The target is a bacterial protein containing a GntR-type helix-turn-helix domain. Its sequence is: MLLLDHKSRLPIYTQLYQEILRLSALGAMVPGEQLPSVRALAQELGVNPNTVQKAYQLLEHDGYICSVPGKGSFLCDMGDEAAKKKREAEQALEHAIRSALENAVSPDEIRALVERILTGGEAT

The site spans helices and neighbouring loops, and the binder is an antibody Fv that starts as: VH: QVQLVQSGAEVKKPGASVKVSCKASGYTFPMHDIHWVRQAPGQGLEWMGYILAWKNYIKYNEKFKGKATMTSDTSASTAYMELSSLRSDDTAVYYCARADSNKPGVFLYWGQGTTVTVSS VL: DIVMTQSPSTLSASVGDRVTITCKASQSVDKYVAWYQQKPGKAPKLLISDASSLQSGVPSRFSGSGSGTEFTLTISSLQPDDFATYFCQQNFTQHATFGQGTKLEIK

Backbone model:
């Protein structure tokens, strides 16, 4: 389920952060769902618990997960902060699409690029 | 290749402040923590905290909260650490460091160190 | 904070000797210990991570072992270039902590 690439130049905790958001965006993880404990996920992935803790802290800082003492960590509904970040990302995407159209990238080329990215193809 | 180049030595009086810079190259600066580690004369190494520019996320060693302020400038690929209200016991060499991508907290890359001397 | 305690503080040895430096953690840190070499006026240099994984470019006479609370750095045949101070460090938590250092003096 979670895909980590130890040959990537991205830190493992950054990859884990991005993977949890990807699974949430795809509906594979839903709001209110409990995430594995830091220890359990670290054991499953074969990484330092520090790595998982860091990723969870970044996700919590950004409002994507909520920690309940004694109960664990949960995927939150998008709060105001998360909703704001989502809107900003959508605006950046729109701007990039408009810029591509202005520079002779066709709608079909845009669709093909989007499909390649969404199915886990190589980043260009 | 990854390089961290720090600003030069500083001599300051008690009560002043100092801002040490750490310019990174050879990697995607915002995506990796920059850690700060100090070494007082004749002493061991002491971790001060880190900054992750990508998220403007900062974790301080509690001992240095209020003393140290960590910032970054992504357009310059540079991390900064400012020390305020300097005292003589702030005299030390201050290092910036970056961890291995797969091993957080394992400091593979180090700056050359910046000597800060606080004397009246 | 996890306290890392090194012994000895100073070690004198001759070229060709086998030397051992130990590091004890105040609580279990699993295998998550790194070892550094520092020469006067220089930044620390990473030797070993994950208790026993030798960093690329480090001579094979360096080795590390241990898990939990006790760790060792061994130099199997001491060379003149090995005169330095050595530090252990745990990265089990985000609050990194270092041992106080072991100064290796070559006779």
């Amino acid at each position: 389920m979670l895909l980590l690439d130890h040959k990537s130049r991205l830190p493992i905790y950054t990859q884990l952060y991005q993977e949890i958001l990807r699974l949430s965006a795809l509906g594979a993880m839903v709001p209110g769902e409990q995430l594995p404990s830091v220890r359990a996920l670290a054991q499953e992935l074969g990484v330092n618990p520090n790595t998982v803790q860091k990723a969870y802290q970044l996700l919590e800082h950004d409002g994507y997960i909520c920690s309940v003492p004694g109960k664990g960590s949960f995927l939150c509904d998008m709060g105001d902060e998360a909703a704001k970040k989502k809107r900003e990302a959508e605006q950046a995407l729109e701007h990039a699409i408009r810029s591509a159209l202005e520079n002779a990238v066709s709608p079909d080329e845009i669709r093909a690029l989007v499909e390649r990215i969404l199915t886990g193809g190589e980043a260009t | 290749q990854v390089q961290l180049v720090q600003s030069g030595a500083e001599v300051k009086k008690p009560g002043a402040s100092v801002k040490v810079s750490c310019k990174a190259s050879g990697y995607t600066f915002p995506m990796h923590d920059i850690h700060w580690v100090r070494q007082a004369p004749g002493q061991g190494l002491e971790w001060m905290g880190y900054i992750l520019a990508w998220k403007n996320y900062i974790k301080y060693n509690e001992k240095f909260k209020g003393k140290a302020t960590m910032t970054s400038d992504t357009s310059a690929s540079t991390a900064y650490m400012e020390l305020s209200s300097l005292r003589s016991d702030d005299t030390a060499v201050y290092y910036c460091a970056r961890a291995d991508s797969n091993k957080p907290g394992v400091f593979l890359y180090w700056g050359q160190g910046t000597t800060v001397t606080v004397s009246s | 904070d996890i306290v890392m305690t090194q012994s000895p503080s100073t070690l004198s040895a001759s070229v060709g000797d086998r030397v051992t430096i130990t590091c004890k953690a105040s609580q279990s840190v699993d295998k998550y210990v790194a070892w550094y070499q520092q020469k006067p006026g220089k930044a620390p240099k990473l030797l070993i991570s994950d208790a026993s994984s030798l960093q690329s470019g480090v001579p094979s006479r360096f080795s590390g072992s241990g898990s939990g609370t006790e760790f060792t750095l061994t130099i199997s045949s001491l060379q003149p270039d090995d005169f330095a101070t050595y530090f252990c460090q745990q990265n089990f938590t985000q609050h990194a902590t270092f041992g106080q250092g072991t100064k290796l003096e070559i006779k």

HC and LC mark the binder's heavy and light chains, unmarked residues belong to the target, and numbering is sequential along each chain. All structures and outcomes here are computed, so real binding may differ. The baseline is the best design so far, and it changes only when a mutant beats it.

HC M31 in CDR-H1 rests against L10, while LC D30 in CDR-L1 has no steady partner. Compared with the start, does the mutant with HC M31→D and LC D30→E bind better?

Prediction: Yes, modelled binding improves greatly, and both edits enter the baseline. HC D31 still meets L10, and LC E30 forms a salt bridge with R39. Glutamate's extra reach may help, though the two effects cannot be separated.

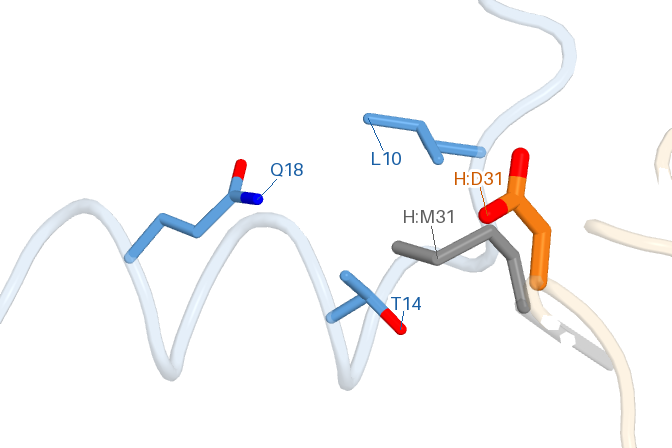
HC M31→D is shown with the old side chain in gray, the new one in orange, and target residues L10, T14 and Q18 in blue. The close-ups each come from a single predicted structure, whose polar contacts are dashed; the text counts only contacts that most of the models share.

HC W54 in CDR-H2 lies against the helical residues T14 and Y17. Would you estimate that HC W54→K improves, impairs or maintains binding?

Prediction: It likely impairs binding severely. The mutant cannot be placed on the target with confidence, so its contacts are unknown. A flexible, charged side chain may be a poor substitute for a broad hydrophobic ring.

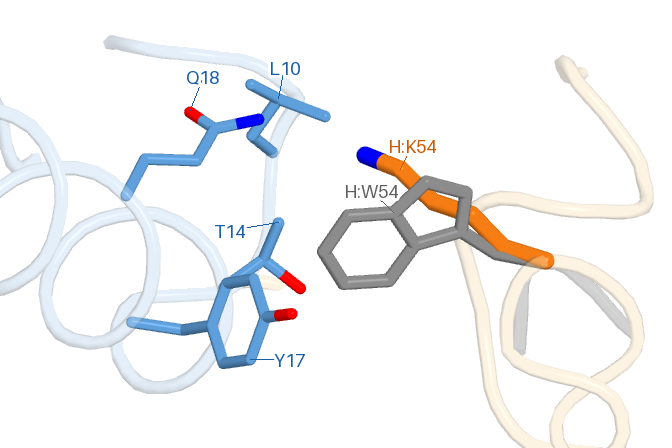
HC W54→K is overlaid on the baseline pose beside L10, T14, Y17 and Q18.

HC H32 in CDR-H1 hydrogen-bonds to the R9 backbone and touches P11. How does HC H32→V fare against the baseline?

Prediction: It probably underperforms. Valine keeps the P11 contact, but its side chain cannot form the hydrogen bond, which plausibly explains the decline.

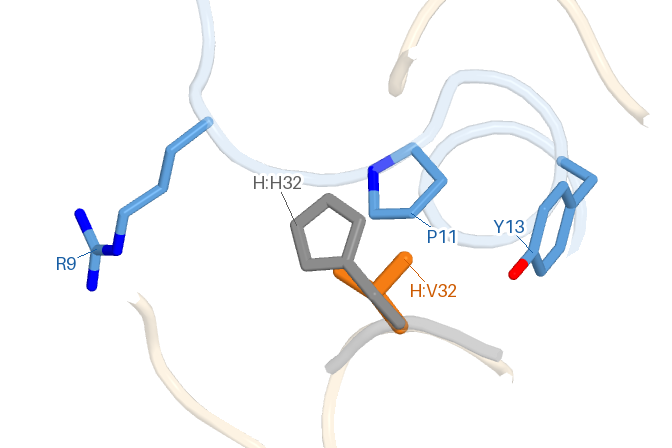
HC H32→V appears with R9, P11 and Y13.

HC K55 in CDR-H2 hydrogen-bonds to Y17, leans on L58 and forms a salt bridge with D62. LC F92 in CDR-L3 sits against P49. Do HC K55→N and LC F92→N improve binding?

Prediction: No, computed binding declines sharply. Both asparagines only graze the target, and contacts with T14, H6 and N48 disappear elsewhere. Asparagine lacks lysine's charge and reach as well as phenylalanine's ring, so either edit could be responsible.

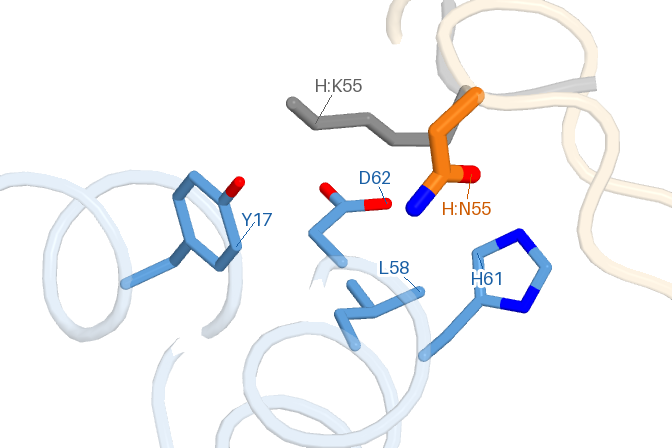
HC K55→N is drawn among Y17, L58, H61 and D62.

HC D31 touches L10, and LC F92 touches P49. Would HC D31→L with LC F92→W improve, impair or maintain binding?

Prediction: The pair likely impairs it greatly. Tryptophan still meets P49, and the backbone of HC L31 hydrogen-bonds to Y13. However, the hydrogen bonds from HC H32 to R9 and HC D33 to Y13 vanish, suggesting that CDR-H1 sits less well.

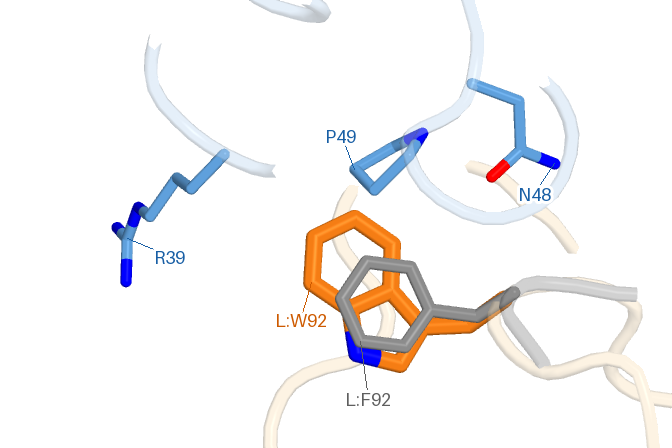
LC F92→W is shown near R39, N48 and P49.

HC D33 in CDR-H1 hydrogen-bonds to Y13 and forms a salt bridge with K54. How does HC D33→Y compare with the baseline?

Prediction: It probably falls far short, and no reliable arrangement of the complex emerges. Tyrosine removes the negative charge facing K54 and may be too bulky for the space.

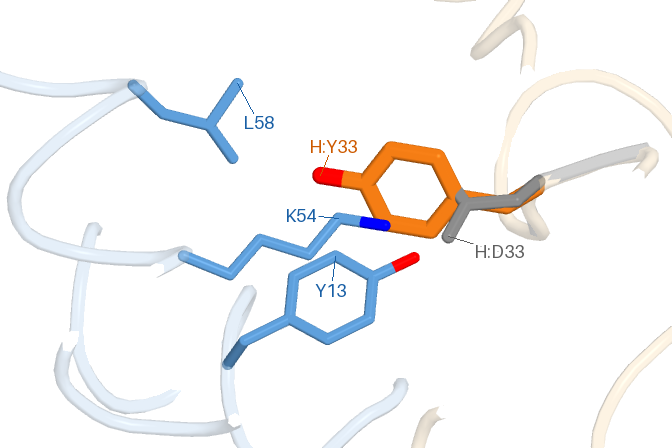
HC D33→Y is overlaid on the baseline pose with Y13, K54 and L58.

HC S101 in CDR-H3 hydrogen-bonds to the R9 backbone and shares a backbone-to-backbone hydrogen bond with I12. Does the HC S101→T mutant bind better?

Prediction: Yes, modelled binding improves, and the edit is carried forward. Threonine keeps a hydroxyl and adds a methyl group, yet it only brushes the stretch from S8 to I12. The contacts do not explain the gain.

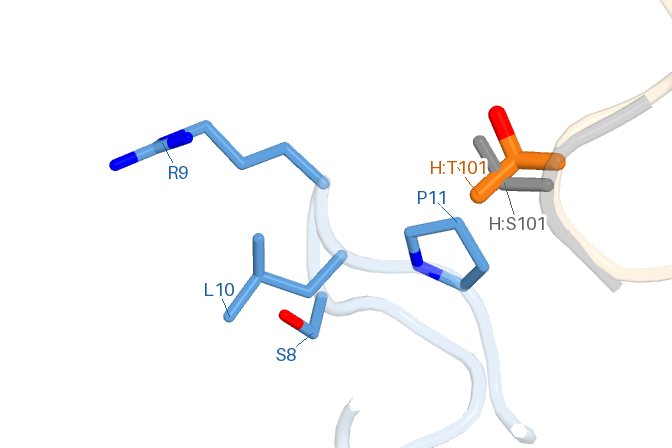
HC S101→T appears beside S8, R9, L10 and P11.

Given that light contact between HC T101 and the target, would HC T101→M improve, impair or maintain binding?

Prediction: It likely impairs binding. Methionine settles against R9 and L10, but neighbouring HC N102 loses its hydrogen bond to the H6 backbone. The longer side chain may shift CDR-H3, costing more than its packing returns.

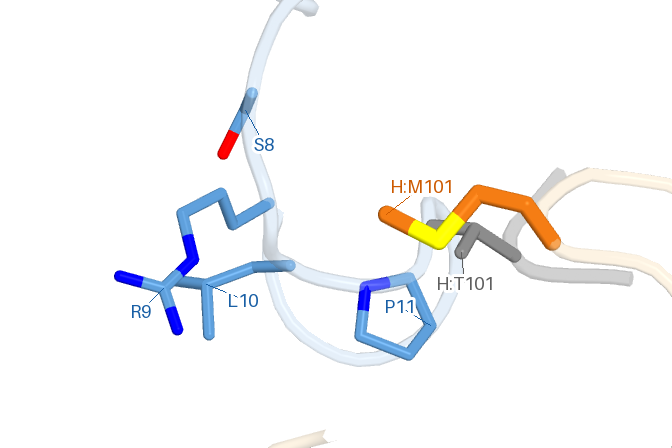
HC T101→M is drawn with the target loop from S8 to P11.

LC Y32 in CDR-L1 lies against N48 and P49, and LC F92 also meets P49. How do LC Y32→K and LC F92→Q together affect the binder?

Prediction: The mutant probably underperforms by a wide margin, and its position on the target is uncertain. Aromatic rings stack well against proline, so replacing both with flexible polar chains may remove the support for this patch.

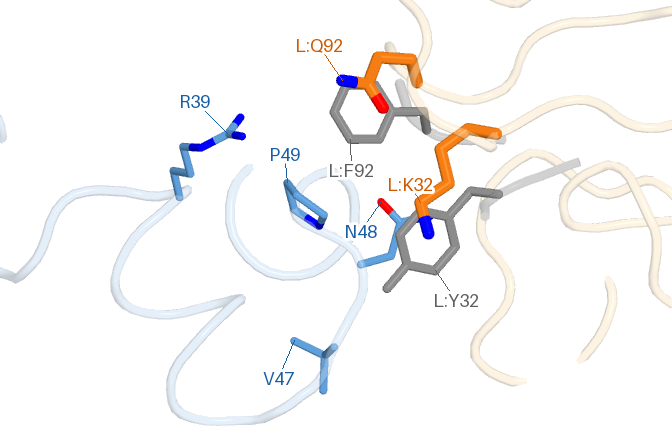
LC F92→Q and LC Y32→K are shown with R39, V47, N48 and P49.

HC P104 in CDR-H3 rests on N50, while LC E30 pairs with R39. Does binding improve with HC P104→D and LC E30→R?

Prediction: Yes, computed binding improves, and both edits join the baseline. HC D104 presses against Y13 and K54 and forms a salt bridge with the lysine, while HC T101 now meets L10. LC R30 gives up the R39 bridge and merely skims P49. A second acid at K54 may outweigh that loss, although neither edit is tested alone.

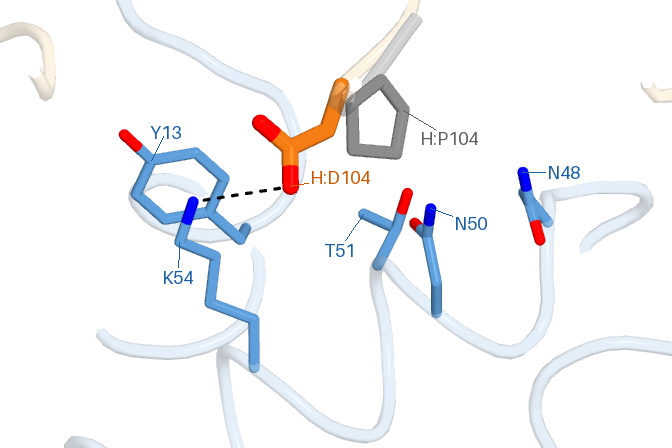
HC P104→D appears among Y13, N48, N50, T51 and K54.

In CDR-H2, HC Y50 leans on K54, while HC Y57 hydrogen-bonds to Q57 and covers L58 and H61. Would HC Y50→N with HC Y57→N improve, impair or maintain binding?

Prediction: They likely impair it. HC N50 scarcely reaches K54, HC N57 keeps only L58, and the HC D104 salt bridge is lost. The small amides seem unable to cover this helix as the rings do.

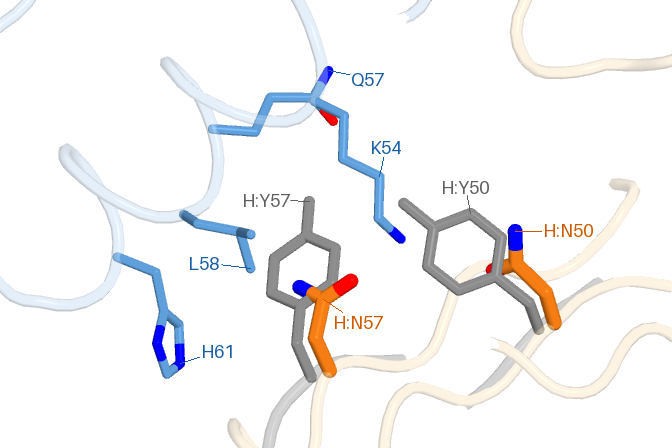
HC Y57→N and HC Y50→N are drawn with K54, Q57, L58 and H61.

HC Y50 contacts K54, and HC W54 contacts T14 and Y17. How does a mutant with HC Y50→F and HC W54→L compare?

Prediction: It probably matches the baseline, which stays unchanged. Phenylalanine still meets K54, suggesting that the hydroxyl is dispensable. Leucine finds no lasting contact, so the earlier result with lysine may owe more to its charge than to the missing tryptophan, unless HC Y50→F masks a loss here.

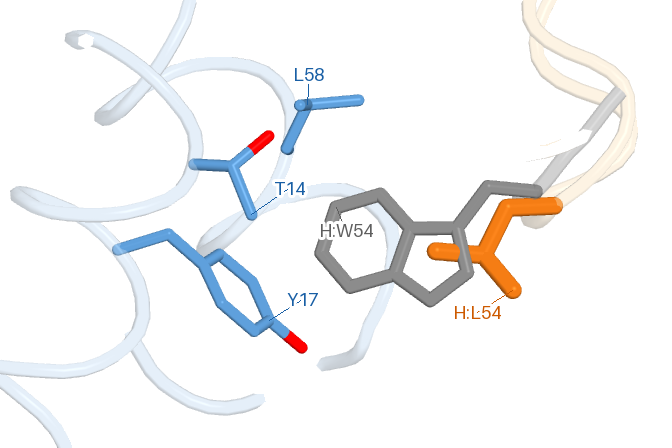
HC W54→L is shown near T14, Y17 and L58.

HC D31 sits against L10, and LC Y32 against N48. Do HC D31→T and LC Y32→T improve binding?

Prediction: No, modelled binding drops steeply. HC T31 keeps L10, but LC T32 hardly reaches N48. The HC H32 hydrogen bond and the LC F92 contact with P49 disappear, and LC R30 approaches the similarly charged R39. Both chains may be seated less well.

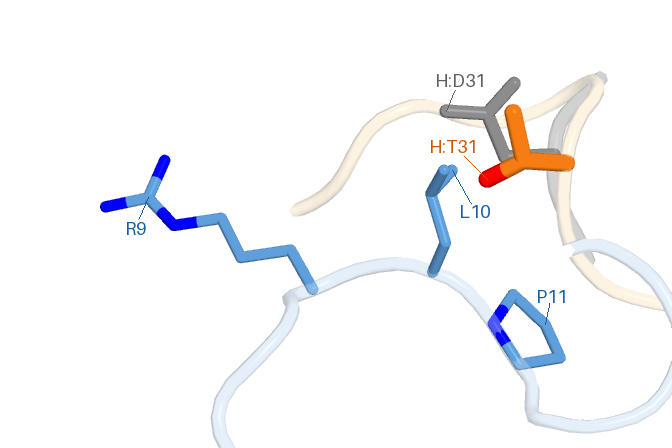
HC D31→T appears beside R9, L10 and P11.

With HC D31 on L10 and LC F92 on P49, would HC D31→L plus LC F92→N improve, impair or maintain binding?

Prediction: They likely impair it severely. LC N92 only brushes N48 and N50. Hydrogen bonds form from the HC L31 backbone to Y13 and from HC D104 to T51, but HC H32 again loses R9. That loss accompanies every replacement of HC D31, hinting that aspartate helps position its neighbour.

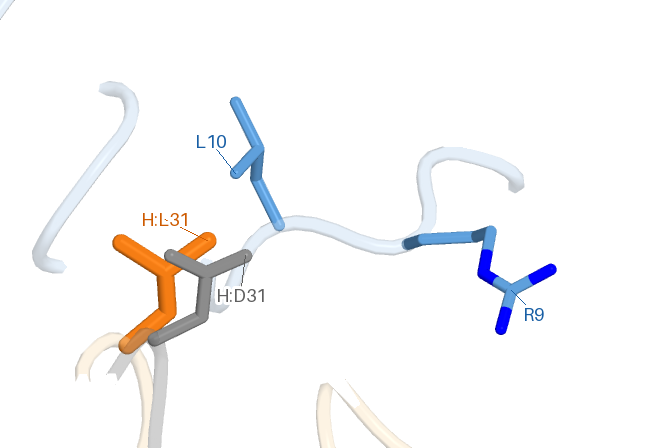
HC D31→L is drawn with R9 and L10.

HC H32 holds the R9 backbone and touches P11, while LC F92 meets P49. How do HC H32→F and LC F92→T fare against the baseline?

Prediction: They probably underperform it by far. Phenylalanine keeps P11 without the hydrogen bond, as valine does, and threonine makes only glancing contact with N48, P49 and N50. Losing a polar anchor and an aromatic contact together may account for the large drop.

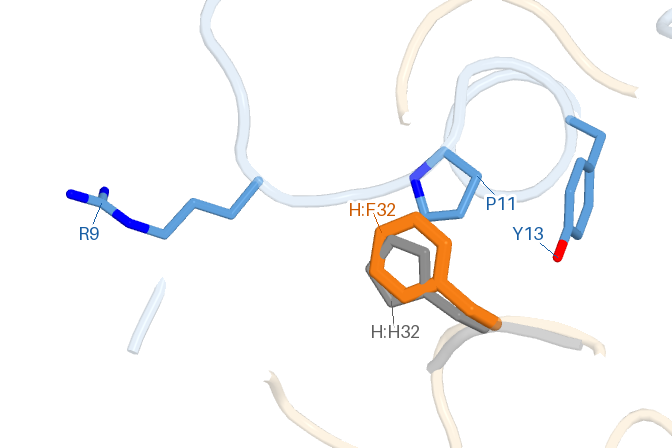
HC H32→F is shown with R9, P11 and Y13.

The best design overall carries HC M31→D, HC S101→T, HC P104→D and LC D30→R, the last by way of glutamate. It is predicted to bind far better than the start, with a confidently modelled interface. Its sequence is: VH: QVQLVQSGAEVKKPGASVKVSCKASGYTFPDHDIHWVRQAPGQGLEWMGYILAWKNYIKYNEKFKGKATMTSDTSASTAYMELSSLRSDDTAVYYCARADTNKDGVFLYWGQGTTVTVSS VL: DIVMTQSPSTLSASVGDRVTITCKASQSVRKYVAWYQQKPGKAPKLLISDASSLQSGVPSRFSGSGSGTEFTLTISSLQPDDFATYFCQQNFTQHATFGQGTKLEIK

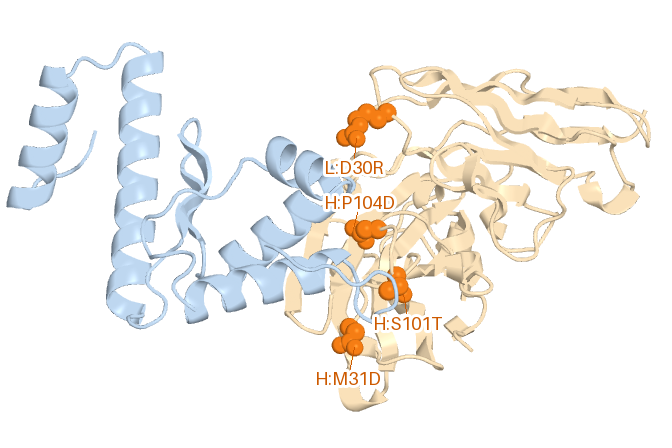
The whole final complex shows the target in pale blue, the binder in pale orange, and side chains that differ from the start as orange spheres.

The predictions favor acids at HC 33 and HC 104 facing K54, and lysine at HC 55 facing D62. Along the loop from S8 to P11, they favor aspartate at HC 31, a hydrogen-bonding histidine at HC 32, and threonine over serine or methionine at HC 101. Aromatic rings suit HC 50 and HC 57 against the helix from K54 to H61, while tyrosine at LC 32 and phenylalanine at LC 92 suit N48 and P49. Of these positions, only HC 32, HC 33 and HC 101 are tested singly, so the other preferences are less certain.

The R39 salt bridge from LC 30 appears optional, and HC 54 tolerates leucine alongside HC Y50→F. The predictions argue against lysine at HC 54, tyrosine at HC 33, nonpolar replacements for HC H32, and trading the interface's aromatic rings for small or flexible polar side chains.